Nanobody substitutions against the flagellar protein FliT

Target, FliT from Aeromonas: MATLALASLQQALTENYEQIESLLASKSYDIALVSMDYRQSLIERLLLLVENDPTLKQDAILLATVLSRQEESMKKVASDHHQVIFKKLSSIGLASKAKQIYSVNSKEF

Starting nanobody, numbered sequentially along the chain: QVQLQESGGGLVQPGGSLRLSCAASGSISSITMIGWYRQPPGKQREWVATITSNGKLYYADSVKGRFAISRDNAKNTVYLQMNDLKPEDTAVYYCNAMSSDSSSWGQGTQVTVSS

All structures and outcomes here are computational predictions, judged at the binding interface rather than measured.

Round 1. What happens when the nanobody changes Thr32 to Val in CDR1 and Asp101 to Glu in CDR3?

Prediction: The modelled interface improves, and this design becomes the baseline. The starting nanobody has no reliable placement on FliT. Now Val32 rests against the target's Tyr38, while Glu101 lies along the target's Arg45 and forms a salt bridge with it. A nonpolar group suits an aromatic ring and an acid suits arginine, but neither substitution can be credited alone.

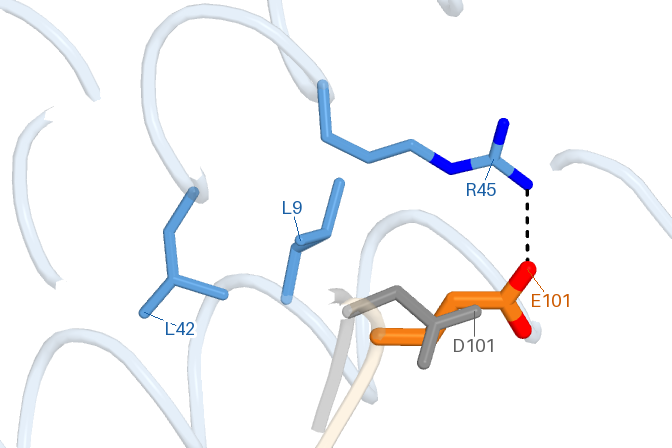
Asp101 to Glu near the target's Leu9, Leu42 and Arg45, with the old side chain gray, the new one orange and target residues blue. Each close-up shows one of several predicted models, with close polar atoms joined by dashes; the discussion ignores those that don't recur across predictions.

Round 2. How does the nanobody fare with Val32 to Ile in CDR1?

Prediction: The substitution is computed to be strongly unfavorable. Val32 sits against FliT's Tyr38, whereas with isoleucine the nanobody cannot be placed reliably. The space may be too tight for an extra carbon. Valine stays.

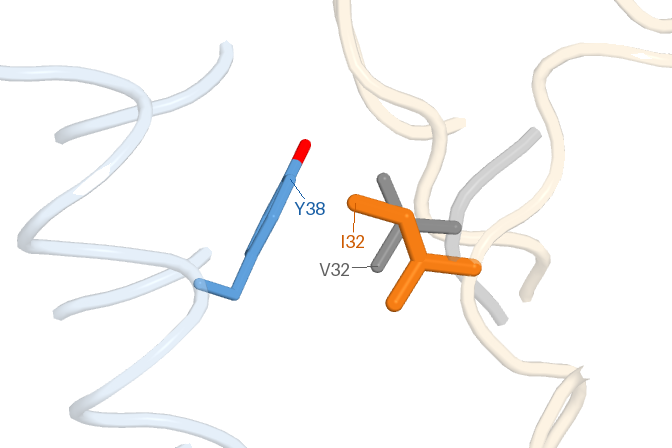
Val32 to Ile beside the target's Tyr38.

Round 3. What follows from Ser102 to Phe in CDR3?

Prediction: The modelled interface deteriorates sharply. Ser102 makes a backbone hydrogen bond to the target's Tyr38, and the variant has no dependable binding arrangement. A bulky ring plausibly keeps the loop from approaching so closely. Serine is kept.

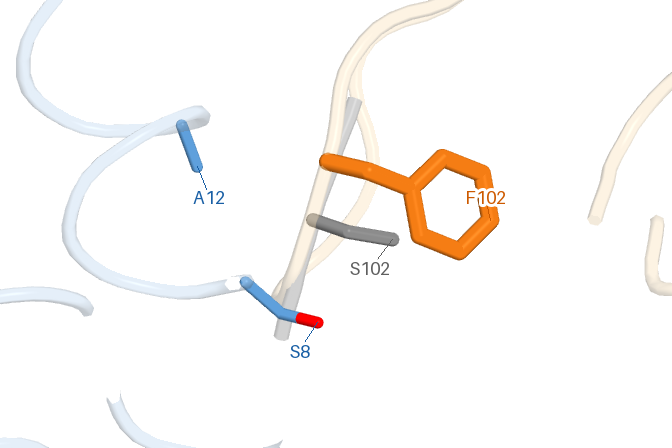
Ser102 to Phe with the target's Ser8 and Ala12.

Round 4. What does Ser100 to Gly in CDR3 do?

Prediction: The modelled interface holds about level. Both residues only graze FliT's Leu9, Leu42 and Arg45, so there is probably little to lose here. Elsewhere, the nanobody's Glu101 gains a backbone hydrogen bond to the target's Ser8, while its Trp105 loses a hydrogen bond to the target's Glu15. The baseline stands.

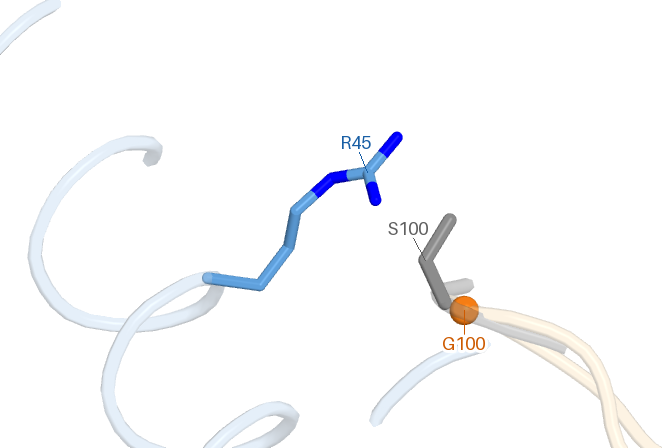
Ser100 to Gly near the target's Arg45.

Round 5. What is the effect of Ser99 to Ala in CDR3?

Prediction: This substitution is computed to be favorable, and Ala99 joins the baseline. Serine and alanine make the same backbone hydrogen bond to the target's Tyr38, so the contacts do not explain the gain. They do suggest that the serine hydroxyl is dispensable.

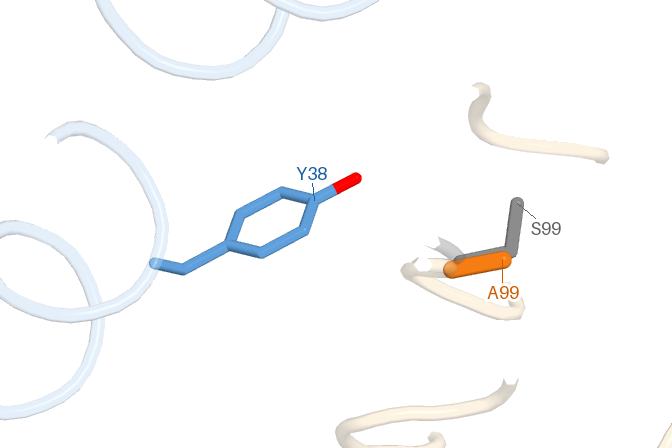
Ser99 to Ala beside the target's Tyr38.

Round 6. How does Met98 to Gln in CDR3 turn out?

Prediction: The modelled interface improves, and Gln98 is carried forward. Methionine lies against FliT's Tyr38. Glutamine preserves that contact and adds a hydrogen bond to FliT's Gln19. Similar in size but tipped with an amide, it seems to suit a spot with both an aromatic and a polar neighbor.

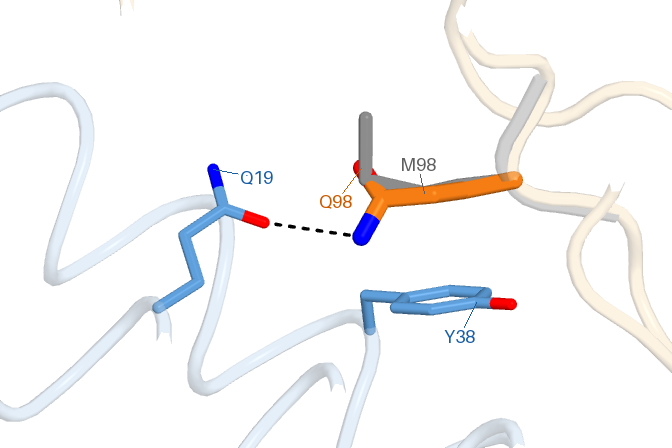
Met98 to Gln with the target's Gln19 and Tyr38.

Round 7. What comes of Ser100 to Asp in CDR3?

Prediction: The computed effect is roughly neutral, so Ser100 remains. Where serine only brushes the target, aspartate forms a salt bridge with its Arg45, and the nanobody's Glu101 picks up contact with the target's Leu9. Glu101 already pairs with that arginine, which may leave little for another acid to add.

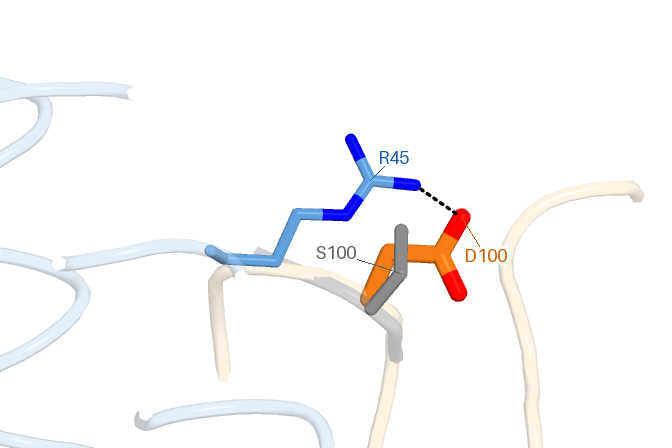
Ser100 to Asp near the target's Arg45.

Round 8. How does the interface respond to Gln98 to Tyr in CDR3?

Prediction: It deteriorates markedly in the model, and Gln98 is retained. Tyrosine keeps the hydrogen bond to FliT's Gln19 and the contact with its Tyr38, and also presses against Gln19. The nanobody's Trp47 gains contact with the target's Ser28, while its Ser103 leaves the target's Ala12. These changes hardly account for so large a loss, though the rigid ring may be displacing the loop.

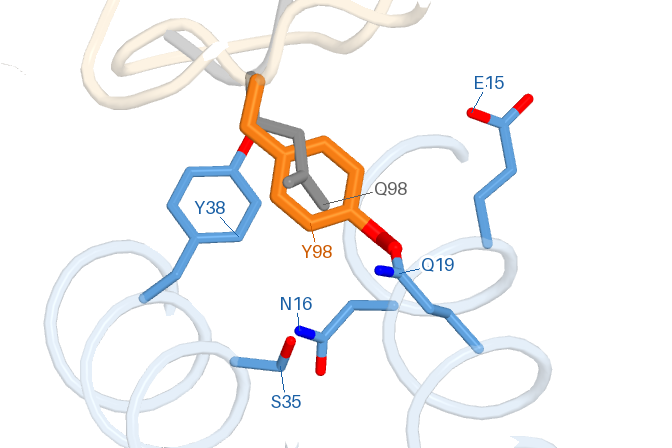
Gln98 to Tyr among the target's Glu15, Asn16, Gln19, Ser35 and Tyr38.

Round 9. What happens with Thr50 to Ile and Tyr58 to Phe, both in CDR2?

Prediction: The pair is computed to be highly unfavorable and is dropped. In the baseline, Thr50 touches the target's Ile31, and Tyr58 covers its Asp30, Ile31 and Val34. The variant has no trustworthy placement. Both substitutions remove a hydroxyl and isoleucine adds bulk, but this round alone cannot separate their effects.

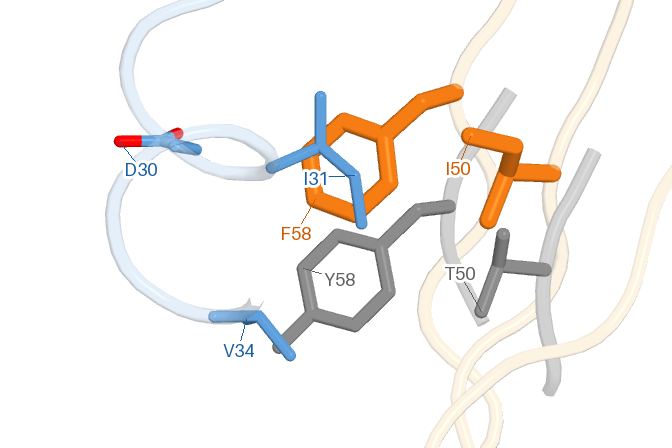
Thr50 to Ile and Tyr58 to Phe with the target's Asp30, Ile31 and Val34.

Round 10. What does Ser103 to Met in CDR3 bring?

Prediction: The modelled interface is essentially as good as before, and the baseline stays. Serine touches FliT's Ala12 and hydrogen bonds to its Glu15. Methionine gives up that bond but stretches across Ala12, Glu15, Asn16 and Gln19, while the nanobody's Trp47 reaches the target's Ser28. Broader contact with this mostly polar surface may simply offset the lost bond.

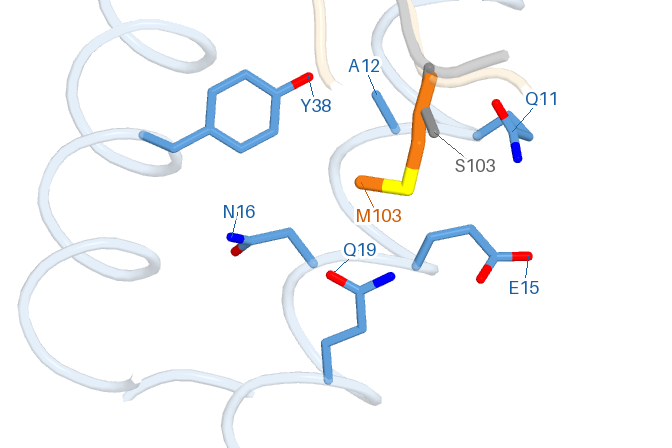
Ser103 to Met among the target's Gln11, Ala12, Glu15, Asn16, Gln19 and Tyr38.

Round 11. How does Ser103 to Ala in CDR3 compare with the baseline?

Prediction: Little difference is computed, and serine stays. Alanine loses the hydrogen bond to the target's Glu15 and only skims its Ala12, Glu15 and Tyr38. Since there is no broader contact to compensate this time, the simpler inference is that the serine's bond contributes little.

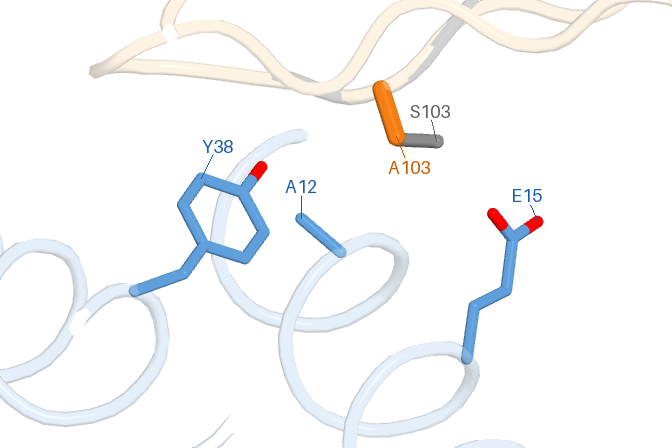
Ser103 to Ala with the target's Ala12, Glu15 and Tyr38.

Round 12. What is the result of Tyr58 to Ala in CDR2?

Prediction: The modelled interface deteriorates severely, so Tyr58 is kept. Of the target's Asp30, Ile31 and Val34, alanine reaches only Ile31. Other contacts rearrange too: the nanobody's Met33 moves from FliT's Tyr38 to Ser35, and its Trp47 from FliT's Ile31 to Ser22. The nanobody's Tyr37 no longer rests on the target's Gln19, and its Thr52 meets the target's Ile31. A sizeable side chain at position 58 appears to hold the nanobody in register.

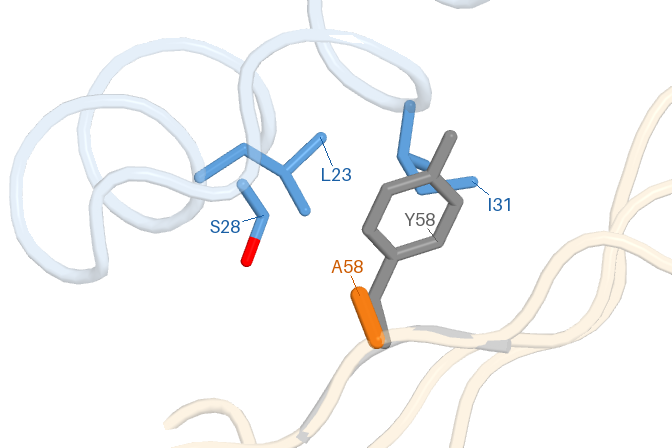
Tyr58 to Ala near the target's Leu23, Ser28 and Ile31, with the earlier nanobody superimposed on the variant's pose.

Round 13. What follows when CDR3 takes Ser100 to His and Glu101 to Asp?

Prediction: Together they are computed to be about neutral, and neither is adopted. Histidine, much like serine, makes only glancing contact with FliT's Leu42 and Arg45. Aspartate preserves the salt bridge to Arg45 and also touches FliT's Leu9. At least in this pairing, either acid seems to serve at position 101.

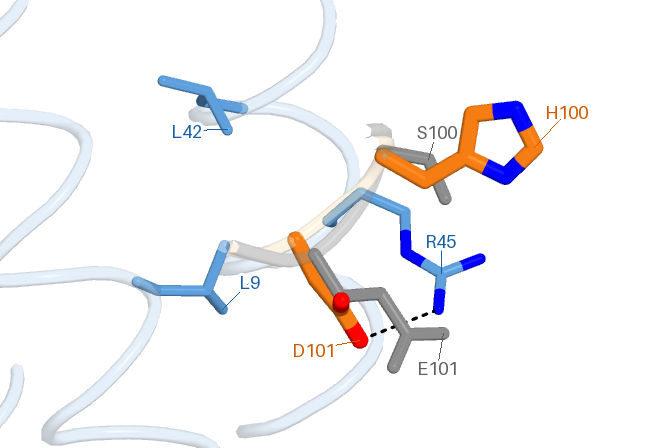
Ser100 to His and Glu101 to Asp with the target's Leu9, Leu42 and Arg45.

Round 14. How does the design fare with Tyr58 to Leu in CDR2?

Prediction: The modelled interface neither improves nor deteriorates appreciably, and the baseline stands. Leucine loses tyrosine's contact with the target's Asp30 but still covers its Ile31 and Val34. Set beside alanine, this suggests that covering the hydrophobic patch matters more than having an aromatic ring.

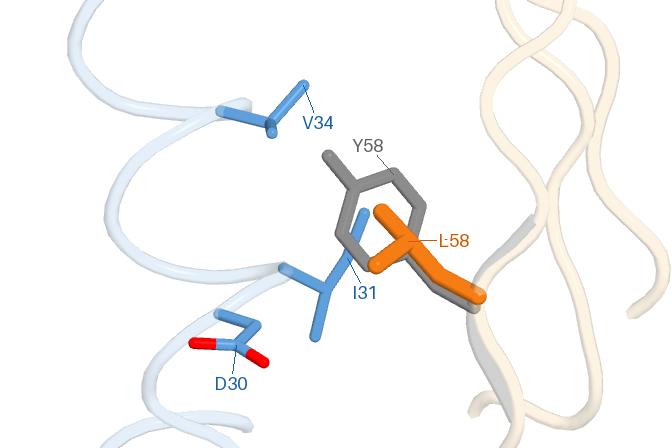
Tyr58 to Leu with the target's Asp30, Ile31 and Val34.

Round 15. What comes of Thr50 to Trp in CDR2 together with Ser103 to Lys in CDR3?

Prediction: The combination is computed to be very unfavorable and is set aside. The baseline has Thr50 against FliT's Ile31 and Ser103 against its Ala12 and Glu15, but the variant's placement is uncertain. Tryptophan crowding the space by Ile31 is a plausible cause, since position 103 tolerates a long methionine, yet lysine cannot be excluded.

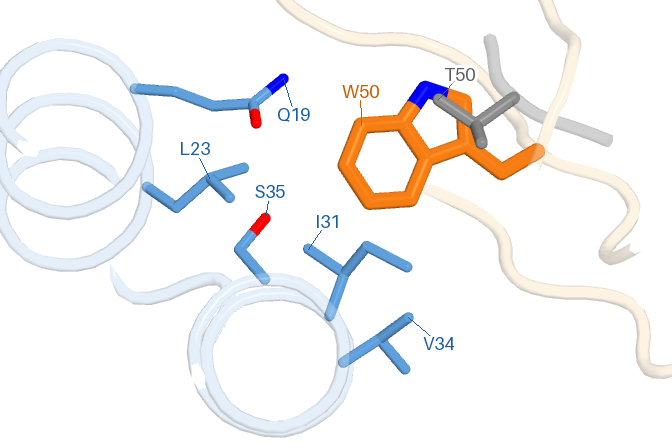
Thr50 to Trp among the target's Gln19, Leu23, Ile31, Val34 and Ser35.

Round 16. What does Tyr58 to Phe in CDR2 do by itself?

Prediction: There is no appreciable change in the quality of the modelled interface, and tyrosine remains. Phenylalanine covers the same target residues, Asp30, Ile31 and Val34, so the hydroxyl looks unnecessary. This points to Thr50 to Ile, alone or in combination, as the source of the loss in round 9.

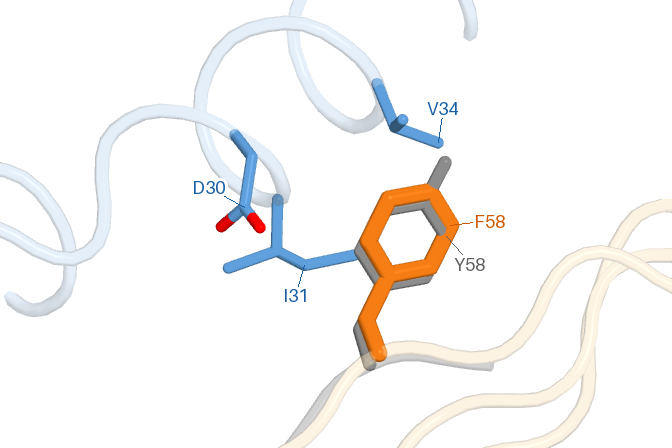
Tyr58 to Phe with the target's Asp30, Ile31 and Val34.

Round 17. What is the effect of Ala99 to Ser and Ser103 to Pro, both in CDR3?

Prediction: The modelled interface deteriorates greatly, and neither substitution is kept. Position 99 retains its backbone hydrogen bond to FliT's Tyr38. Proline touches FliT's Ala12 and Glu15 without serine's hydrogen bond. The nanobody's Ser102 loses its backbone bond to Tyr38 and its Tyr37 stops resting on the target's Gln19, although its Trp47 gains the target's Ser28. Proline may distort the loop, but Ser99 also reverses a favorable substitution, so the loss cannot be assigned to either alone.

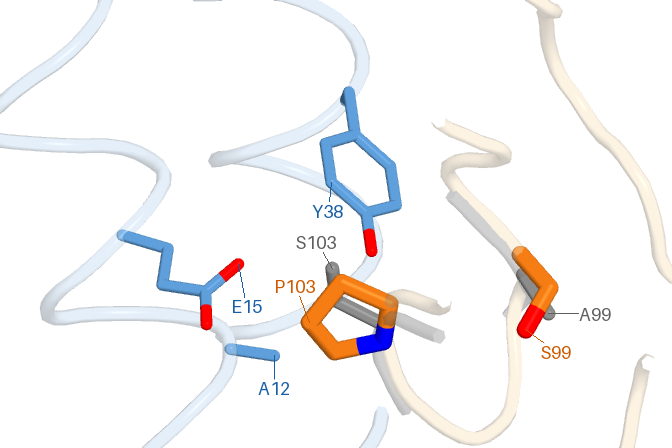
Ala99 to Ser and Ser103 to Pro with the target's Ala12, Glu15 and Tyr38.

The best design overall comes from round 6 and carries Thr32 to Val, Met98 to Gln, Ser99 to Ala and Asp101 to Glu. Its modelled interface is greatly improved over the start and is predicted with confidence.

Its sequence: QVQLQESGGGLVQPGGSLRLSCAASGSISSIVMIGWYRQPPGKQREWVATITSNGKLYYADSVKGRFAISRDNAKNTVYLQMNDLKPEDTAVYYCNAQASESSSWGQGTQVTVSS

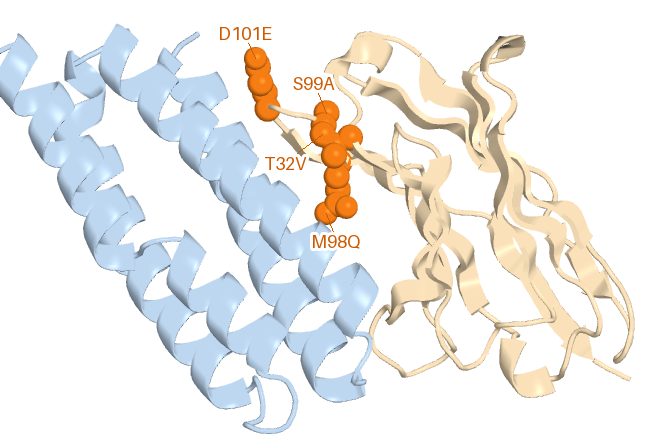
The whole final complex, with FliT pale blue, the nanobody pale orange and side chains that differ from the start as orange spheres.

The predictions favor a binder that gathers around FliT's Tyr38, using the side chains of Val32, Met33 and Gln98 and the backbone of Ala99 and Ser102. Position 98 does best with a slender, polar-tipped residue that also bonds to the target's Gln19, as the framework's Tyr37 does. The target's Ile31 and Val34 call for a substantial hydrophobic side chain at binder position 58, whether tyrosine, phenylalanine or leucine, with Thr50 and Trp47 alongside. An acid at binder position 101 pairs with the target's Arg45, and the framework's Trp105 bonds to the target's Glu15. Binder position 100 is permissive, and position 103 accepts serine, alanine or methionine.

The predictions disfavor isoleucine at binder position 32, tyrosine at 98, phenylalanine at 102 and alanine at 58. Larger residues at 50 and lysine or proline at 103 also warrant caution, though they appear only in paired substitutions. Overall, the models favor compact side chains around FliT's Tyr38 and good coverage of its hydrophobic patch over simply adding contacts.